# Mutations in a minibinder against an archaeal YdhG-like protein

The target is a YdhG-like domain-containing protein from Archaea, and the sequence used may cover only one domain. Its site combines strand residues, neighboring loops and a helix, offering aromatic, aliphatic and positively charged side chains.

Target sequence: MADVVEEFLSNYPEEIRRISVELRKMARHTMPRAHEFLYYDAINYSLDDSPLKRVCYISPLEKYVTLGFLFGAQLDDQRHLLQGSGKRARHVKIKTLEETRNSGLKELVKAAWIHGADPIAKIKRNLGQHVAARGGTKPAPRSRHQRL

Starting binder, 71 residues: MTEEEFLREMRKLIPNVPREDVRFFYRTARRFGEEAVRAFLRKVAEHAGDPNAGILLHPMLLDVVDEAAAR

All structures and binding effects described here are computed predictions, not laboratory measurements.

The binder initially approaches through helices 2 and 4 and nearby loops, meeting the target's Tyr39 and Tyr40, the strand bearing Tyr57, the basic pair Lys87 and Arg88, and the helix carrying Ile123. Each trial mutates the binder and compares the result with the parent, the best design so far.

## Trial 1: L62G + D63E

In binder helix 4, Leu62 rests against target Phe71, Arg88 and Ile123, while Asp63 touches Lys87 and forms a salt bridge with Arg88. Carrying L62G + D63E, the binder forms a weaker predicted interaction than the parent, which is retained.

The binder repositions, Gly62 only grazes Arg88, and Glu63 touches Lys87 but loses the salt bridge. Lost nonpolar bulk, glycine's poor helix propensity and the broken charge pair could each contribute.

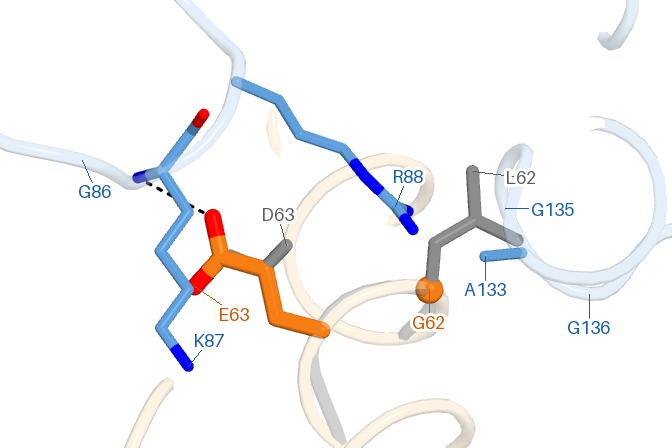
L62G + D63E near target Lys87 and Arg88, with the old binder overlaid on the new pose and, as in all close-ups, old side chains gray, new ones orange and target residues blue. Only one of the repeated predictions is pictured each time, with dashes for its possible hydrogen bonds; the description keeps to bonds found in a majority of the models.

## Trial 2: G54Y + E67Q

Also in helix 4, binder Gly54 grazes target Tyr40, and Glu67 has no lasting partner on the target. Put simply, G54Y + E67Q is predicted to make the binder stick far less tightly, and the pair is discarded.

Tyr54 lies against Tyr40 and Gln67 brushes Lys87 in an altered pose. The ring may displace the binder, or removing a negative charge near a basic loop may be costly.

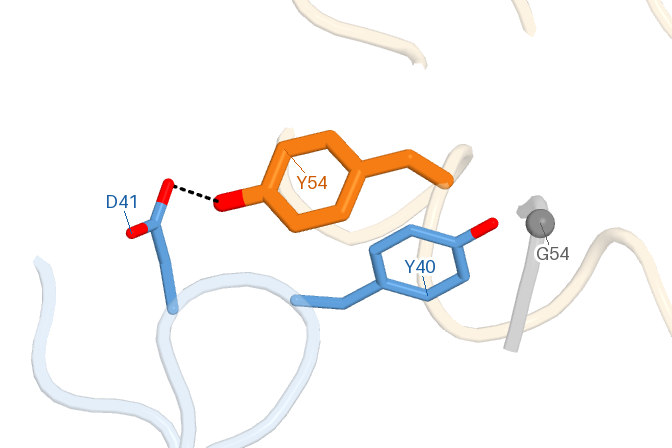
G54Y beside target Tyr40 and Asp41.

## Trial 3: I14M

Binder Ile14, in a loop, lightly touches target Tyr40. With I14M, binding is expected to decrease relative to the parent, so isoleucine stays.

Met14 makes no persistent target contact, although binder Ile55 reaches target Ala42 as the complex rearranges. Branched isoleucine may brace the loop better than flexible methionine.

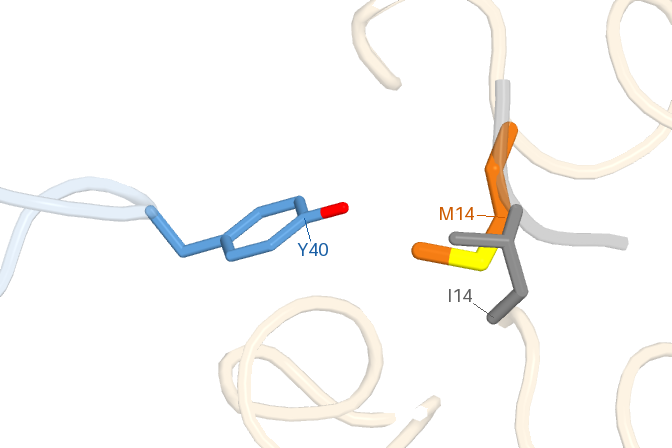
I14M near target Tyr40.

## Trial 4: R27L

Binder Arg27, in helix 2, has no consistent contact with the target. As for R27L, the binder ends up binding about as well as before in the prediction, and the parent stands.

Leu27 is equally unengaged, so the charge here seems dispensable. The binder moves and its Ile55 again meets target Ala42, without evident benefit.

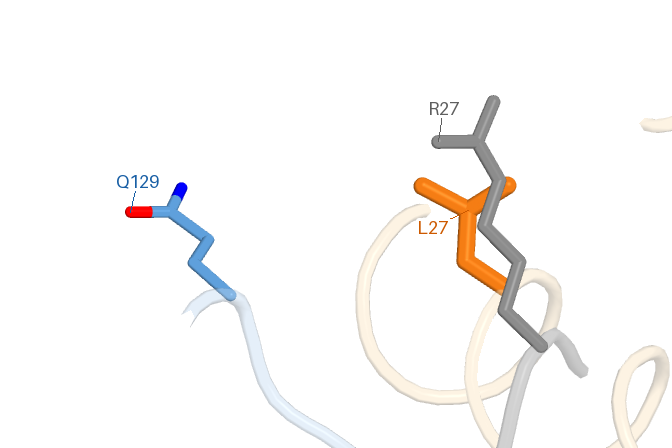
R27L near target Gln129.

## Trial 5: N52H + L56A

Binder loop residue Asn52 hydrogen-bonds to target Ser59 and Thr66, and Leu56 in helix 4 contacts Ala89. Carrying N52H + L56A, the binder forms a much weaker predicted interaction, and neither mutation is kept.

His52 bonds to Thr66 but not Ser59, and Ala56 merely skims Leu70. The new orientation brings binder Phe32 against target His130, which apparently cannot offset the lost hydrogen bond, the lost leucine bulk, or both.

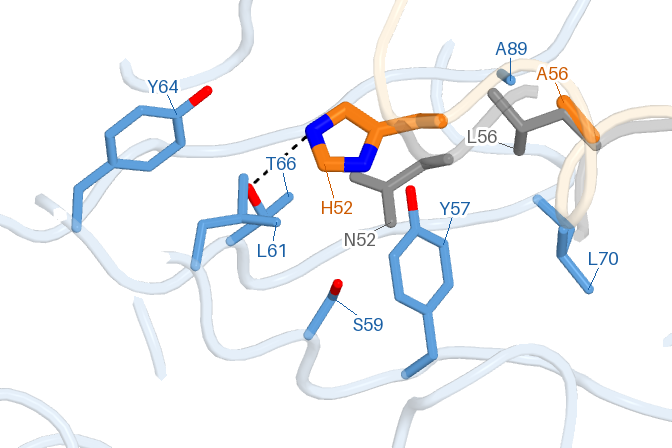
N52H + L56A among target Tyr57, Ser59, Thr66, Leu70 and Ala89.

## Trial 6: P18I + P59Q

Binder Pro18, in a loop, sits against target Tyr40, and Pro59 in helix 4 meets Leu70. Put simply, P18I + P59Q makes the modelled binder stick more tightly, and this variant becomes the parent.

Ile18 contacts both Tyr39 and Tyr40 and forms a backbone hydrogen bond to Tyr40. Gln59 bonds to the Leu70 backbone and lies along Arg88. As the binder resettles, its Asp21 adds packing with Tyr40 and its Phe32 meets His130, while its Phe24 leaves target Leu52. Replacing proline restores a backbone NH, and both new residues find hydrogen bonds, so either or both could explain the gain.

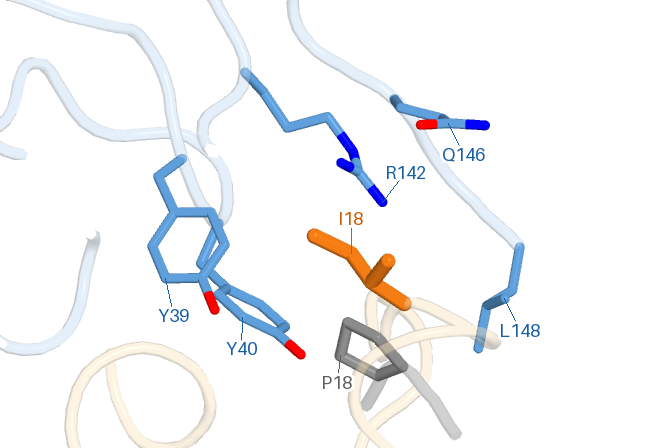
P18I beside target Tyr39, Tyr40 and Gln146.

## Trial 7: D21M + V65I

Binder Asp21, in helix 2, hydrogen-bonds to target Tyr39 and Tyr40, while Val65 in helix 4 touches His130. With D21M + V65I, binding is expected to fall sharply, and the parent is retained.

The variant cannot be placed reliably on the target, so its contacts are unknown. Methionine cannot reproduce a carboxylate's hydrogen bonds, a plausible cause, but a contribution from Ile65 is not excluded.

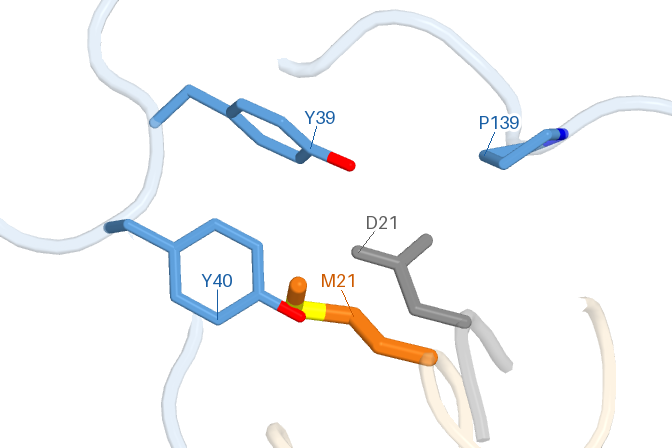
D21M near target Tyr39 and Tyr40, with the variant overlaid on the parent's pose.

## Trial 8: T28L + H58F

Binder Thr28, in helix 2, brushes target Leu127 and Val131. His58 in helix 4 contacts Tyr39 and Leu52 and hydrogen-bonds to Arg54. As for T28L + H58F, predicted binding ends up about the same, and the pair is not adopted.

Leu28 settles against Leu127, and Phe58 meets Leu52 and Ile123 but gives up Tyr39 and Arg54. Binder Phe24 regains Leu52, and binder Leu62 adds a backbone bond to Arg88. These gains may simply balance the histidine's lost interactions.

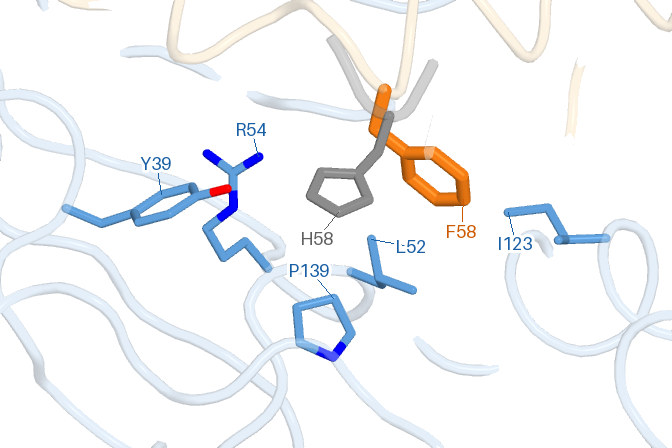
H58F among target Tyr39, Leu52, Arg54 and Ile123.

## Trial 9: N52E + I55Q

Binder Asn52 now touches target Tyr57 and hydrogen-bonds to Ser59. Ile55 in helix 4 leans on Tyr57 and bonds through its backbone to Arg54. Carrying N52E + I55Q, the binder forms a predicted interaction that roughly matches the parent's, so the parent stays.

Glu52 bonds to Tyr57 and Thr66. Gln55 preserves isoleucine's contacts and adds bonds to Arg54 and the backbone of Tyr39 and Tyr40. The richer network may only repay the cost of stripping water from these polar groups.

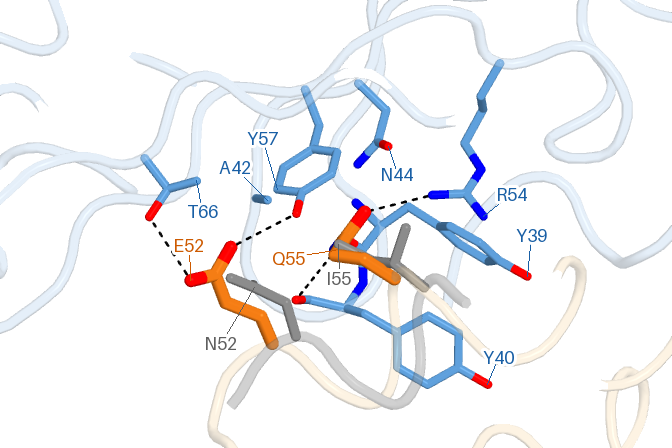
N52E + I55Q among target Tyr39, Tyr40, Arg54, Tyr57 and Thr66.

## Trial 10: I55P

Binder Ile55, with its contacts to target Tyr57 and Arg54, is now mutated alone. Put simply, I55P is predicted to make the binder stick less tightly, and it is dropped.

Pro55 keeps both contacts and adds Tyr40. Binder Asn52 gains Thr66, but binder Gln59 separates from Arg88. Proline's rigid backbone may alter the seating of helix 4, although the contacts do not clearly explain the loss.

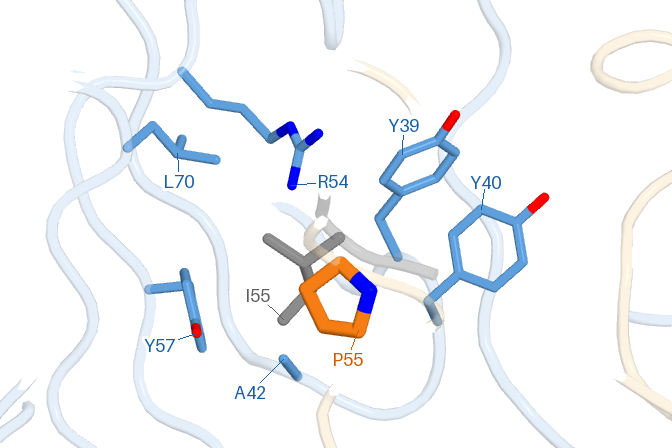
I55P near target Tyr40, Arg54 and Tyr57.

## Trial 11: Q59N

Binder Gln59 bonds to the backbone of target Leu70 and lies along Arg88. With Q59N, binding is expected to stay level, and glutamine is retained.

The shorter amide still bonds to Leu70 but no longer meets Arg88, while binder Thr28 gains contact with Leu127. The shared hydrogen bond probably matters more than side-chain length.

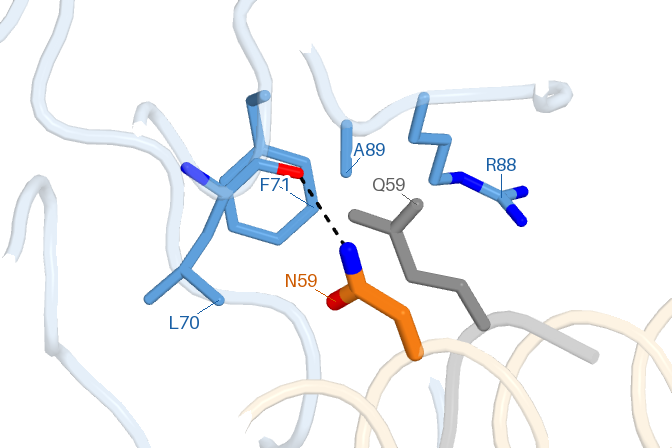
Q59N near target Leu70 and Arg88.

## Trial 12: R19A

Binder Arg19, in helix 2, makes no sustained target contact. As for R19A, the binder ends up with essentially unchanged predicted binding, and the parent stands.

Ala19 also stays clear of the target, suggesting that the long, charged side chain contributes little to recognition.

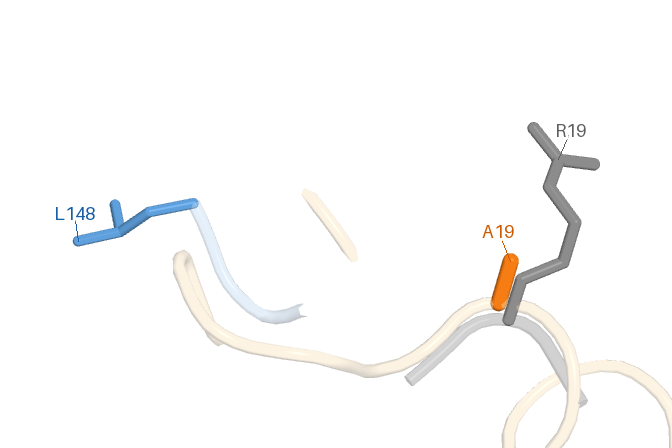
R19A near target Leu148.

## Trial 13: F25A

Binder Phe25, also in helix 2, has no regular partner on the target. Carrying F25A, the binder forms a far weaker predicted interaction, so phenylalanine stays.

No dependable bound arrangement emerges, and direct contacts cannot explain the loss. The ring probably supports the binder's own core, holding the interface helices in position.

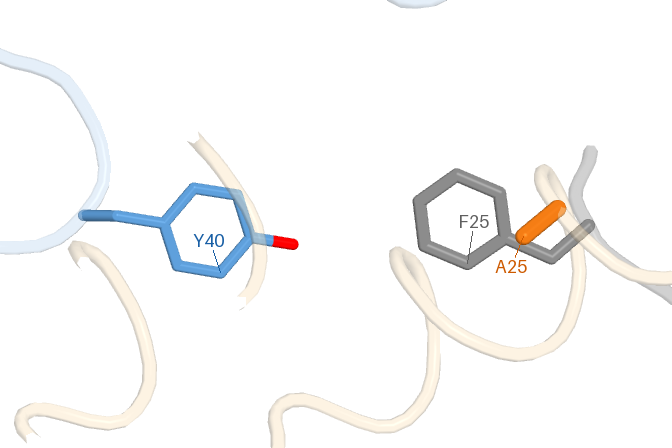
F25A with target Tyr40, with the variant overlaid on the parent's pose.

## Trial 14: V65L

Binder Val65 rests against target His130. Put simply, V65L leaves the modelled binder sticking about as before, and it is not carried forward.

Leu65 contacts Ile123 instead, apparently exchanging one partner on the target helix for a comparable one.

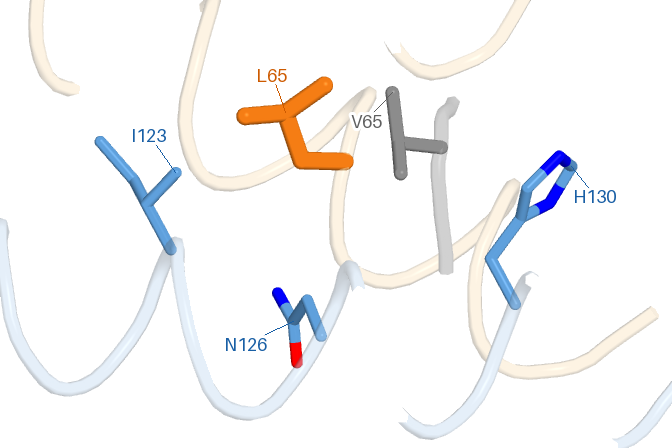
V65L near target Ile123, Asn126 and His130.

## Trial 15: L62Y

Binder Leu62 now lies against target Arg88 and Ile123. With L62Y, binding is expected to increase, and the variant becomes the parent.

Tyr62 retains only Ile123, but contacts appear elsewhere: binder Phe32 meets Val131, Ala69 meets His130, and His58 hydrogen-bonds to Tyr39. The larger ring may seat the binder better along the target helix, consistent with the weaker prediction for the earlier pair containing Gly62.

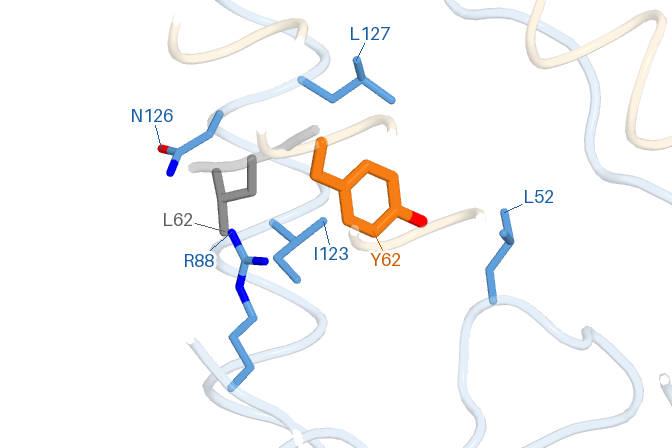
L62Y near target Arg88, Ile123 and Leu127.

## Trial 16: I18F + F24Y

Binder Ile18 touches target Tyr39, Tyr40 and Gln146 and keeps its backbone bond to Tyr40. Phe24 in helix 2 meets Pro139. As for I18F + F24Y, predicted binding ends up about level, and the parent is kept.

Phe18 preserves the tyrosine interactions but loses Gln146, while Tyr24 contacts Leu52, Thr137 and Lys138. In the adjusted pose, binder Phe32 trades Val131 and Arg134 for Leu127, and binder Ile55 replaces Leu57 against Tyr40. The exchanges appear to cancel.

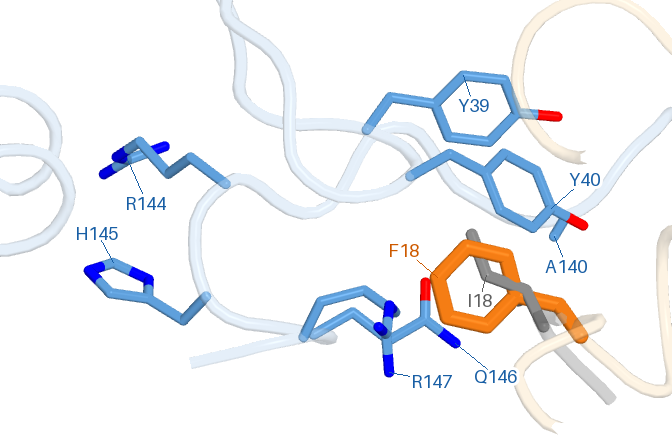
I18F beside target Tyr39, Tyr40 and Gln146.

## Trial 17: I55V

Binder Ile55 still contacts target Tyr57 and bonds through its backbone to Arg54. Carrying I55V, the binder forms a predicted interaction comparable to the parent's, and isoleucine stays.

Val55 preserves both contacts, so the extra carbon seems unnecessary. Binder Asn52, Leu56 and Gln59 gain interactions, while Phe32 loses target Val131 and Arg134 and Asp63 loses a salt bridge to target Lys87.

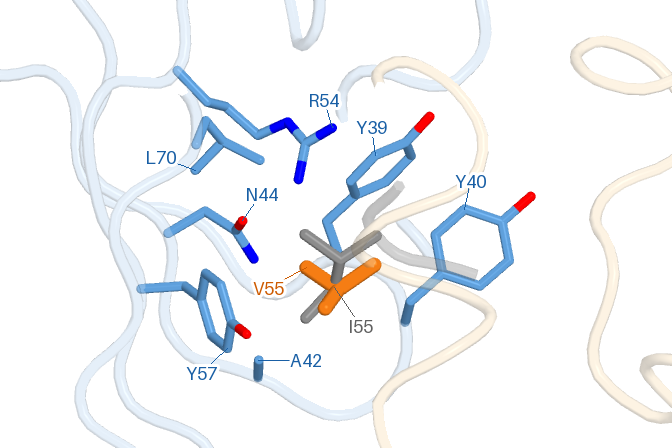
I55V near target Arg54 and Tyr57.

## Trial 18: I55F + H58Y

Binder Ile55 engages target Tyr57 and Arg54, while His58 hydrogen-bonds to Tyr39 and touches Leu52. Put simply, I55F + H58Y is predicted to make the binder stick far less tightly, and the pair is discarded.

Phe55 keeps the earlier contacts and spreads onto Tyr40, Ala42 and Ser59. Tyr58 retains Leu52 but loses the Tyr39 bond, and binder Asp21 loses its packing with Tyr40. Since Phe58 was tolerated alongside T28L, crowding by Phe55 is a reasonable suspect, but neither mutation is tested alone.

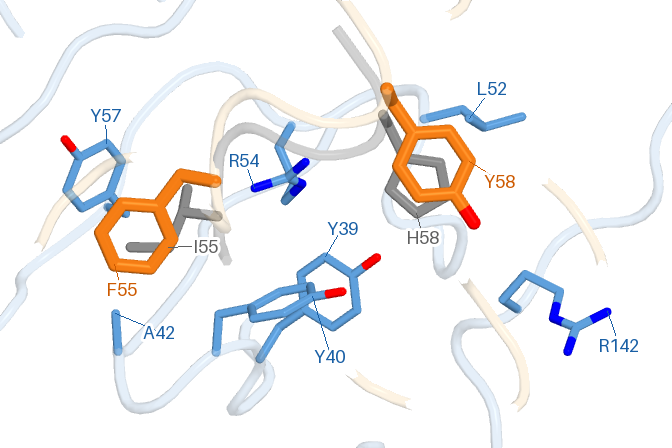
I55F + H58Y among target Tyr39, Tyr40, Leu52, Arg54 and Tyr57.

## Final design

The best design carries P18I + P59Q + L62Y. It has a confidently modelled interface and is predicted to bind far better than the starting binder.

Final sequence: MTEEEFLREMRKLIPNVIREDVRFFYRTARRFGEEAVRAFLRKVAEHAGDPNAGILLHQMLYDVVDEAAAR

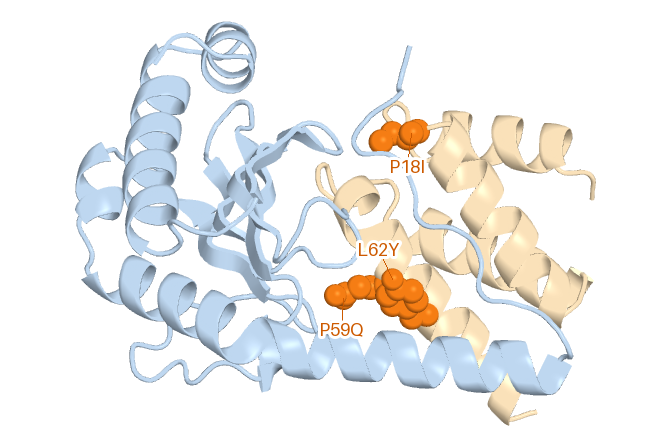
The whole final complex, with the target pale blue, the binder pale orange and side chains that differ from the start as orange spheres.

## What the predictions favor

At target Tyr39 and Tyr40, the predictions favor a sizeable nonpolar residue at binder position 18, with a backbone able to hydrogen-bond, beside polar partners such as Asp21 and His58. At target Tyr57 and Arg54, binder position 55 suits isoleucine or valine, with glutamine tolerated alongside Glu52. Binder position 59 suits an amide that reaches the target's Leu70 backbone.

Against target Ile123, tyrosine is preferred to leucine at binder position 62. Binder Phe32, Val65 and Ala69 cover more of that helix around His130, and binder Asp63 and Asp66 complement the basic Lys87 and Arg88 loop, although these roles rest mainly on modelled contacts.

The predictions disfavor proline at binder position 55, methionine at 14 and loss of the Phe25 ring, even though that ring has no lasting target contact. Paired mutations also counsel caution about shrinking positions 56 or 62, placing large rings at 54 or 55, and removing Asp21. Additional contacts alone do not ensure stronger predicted binding.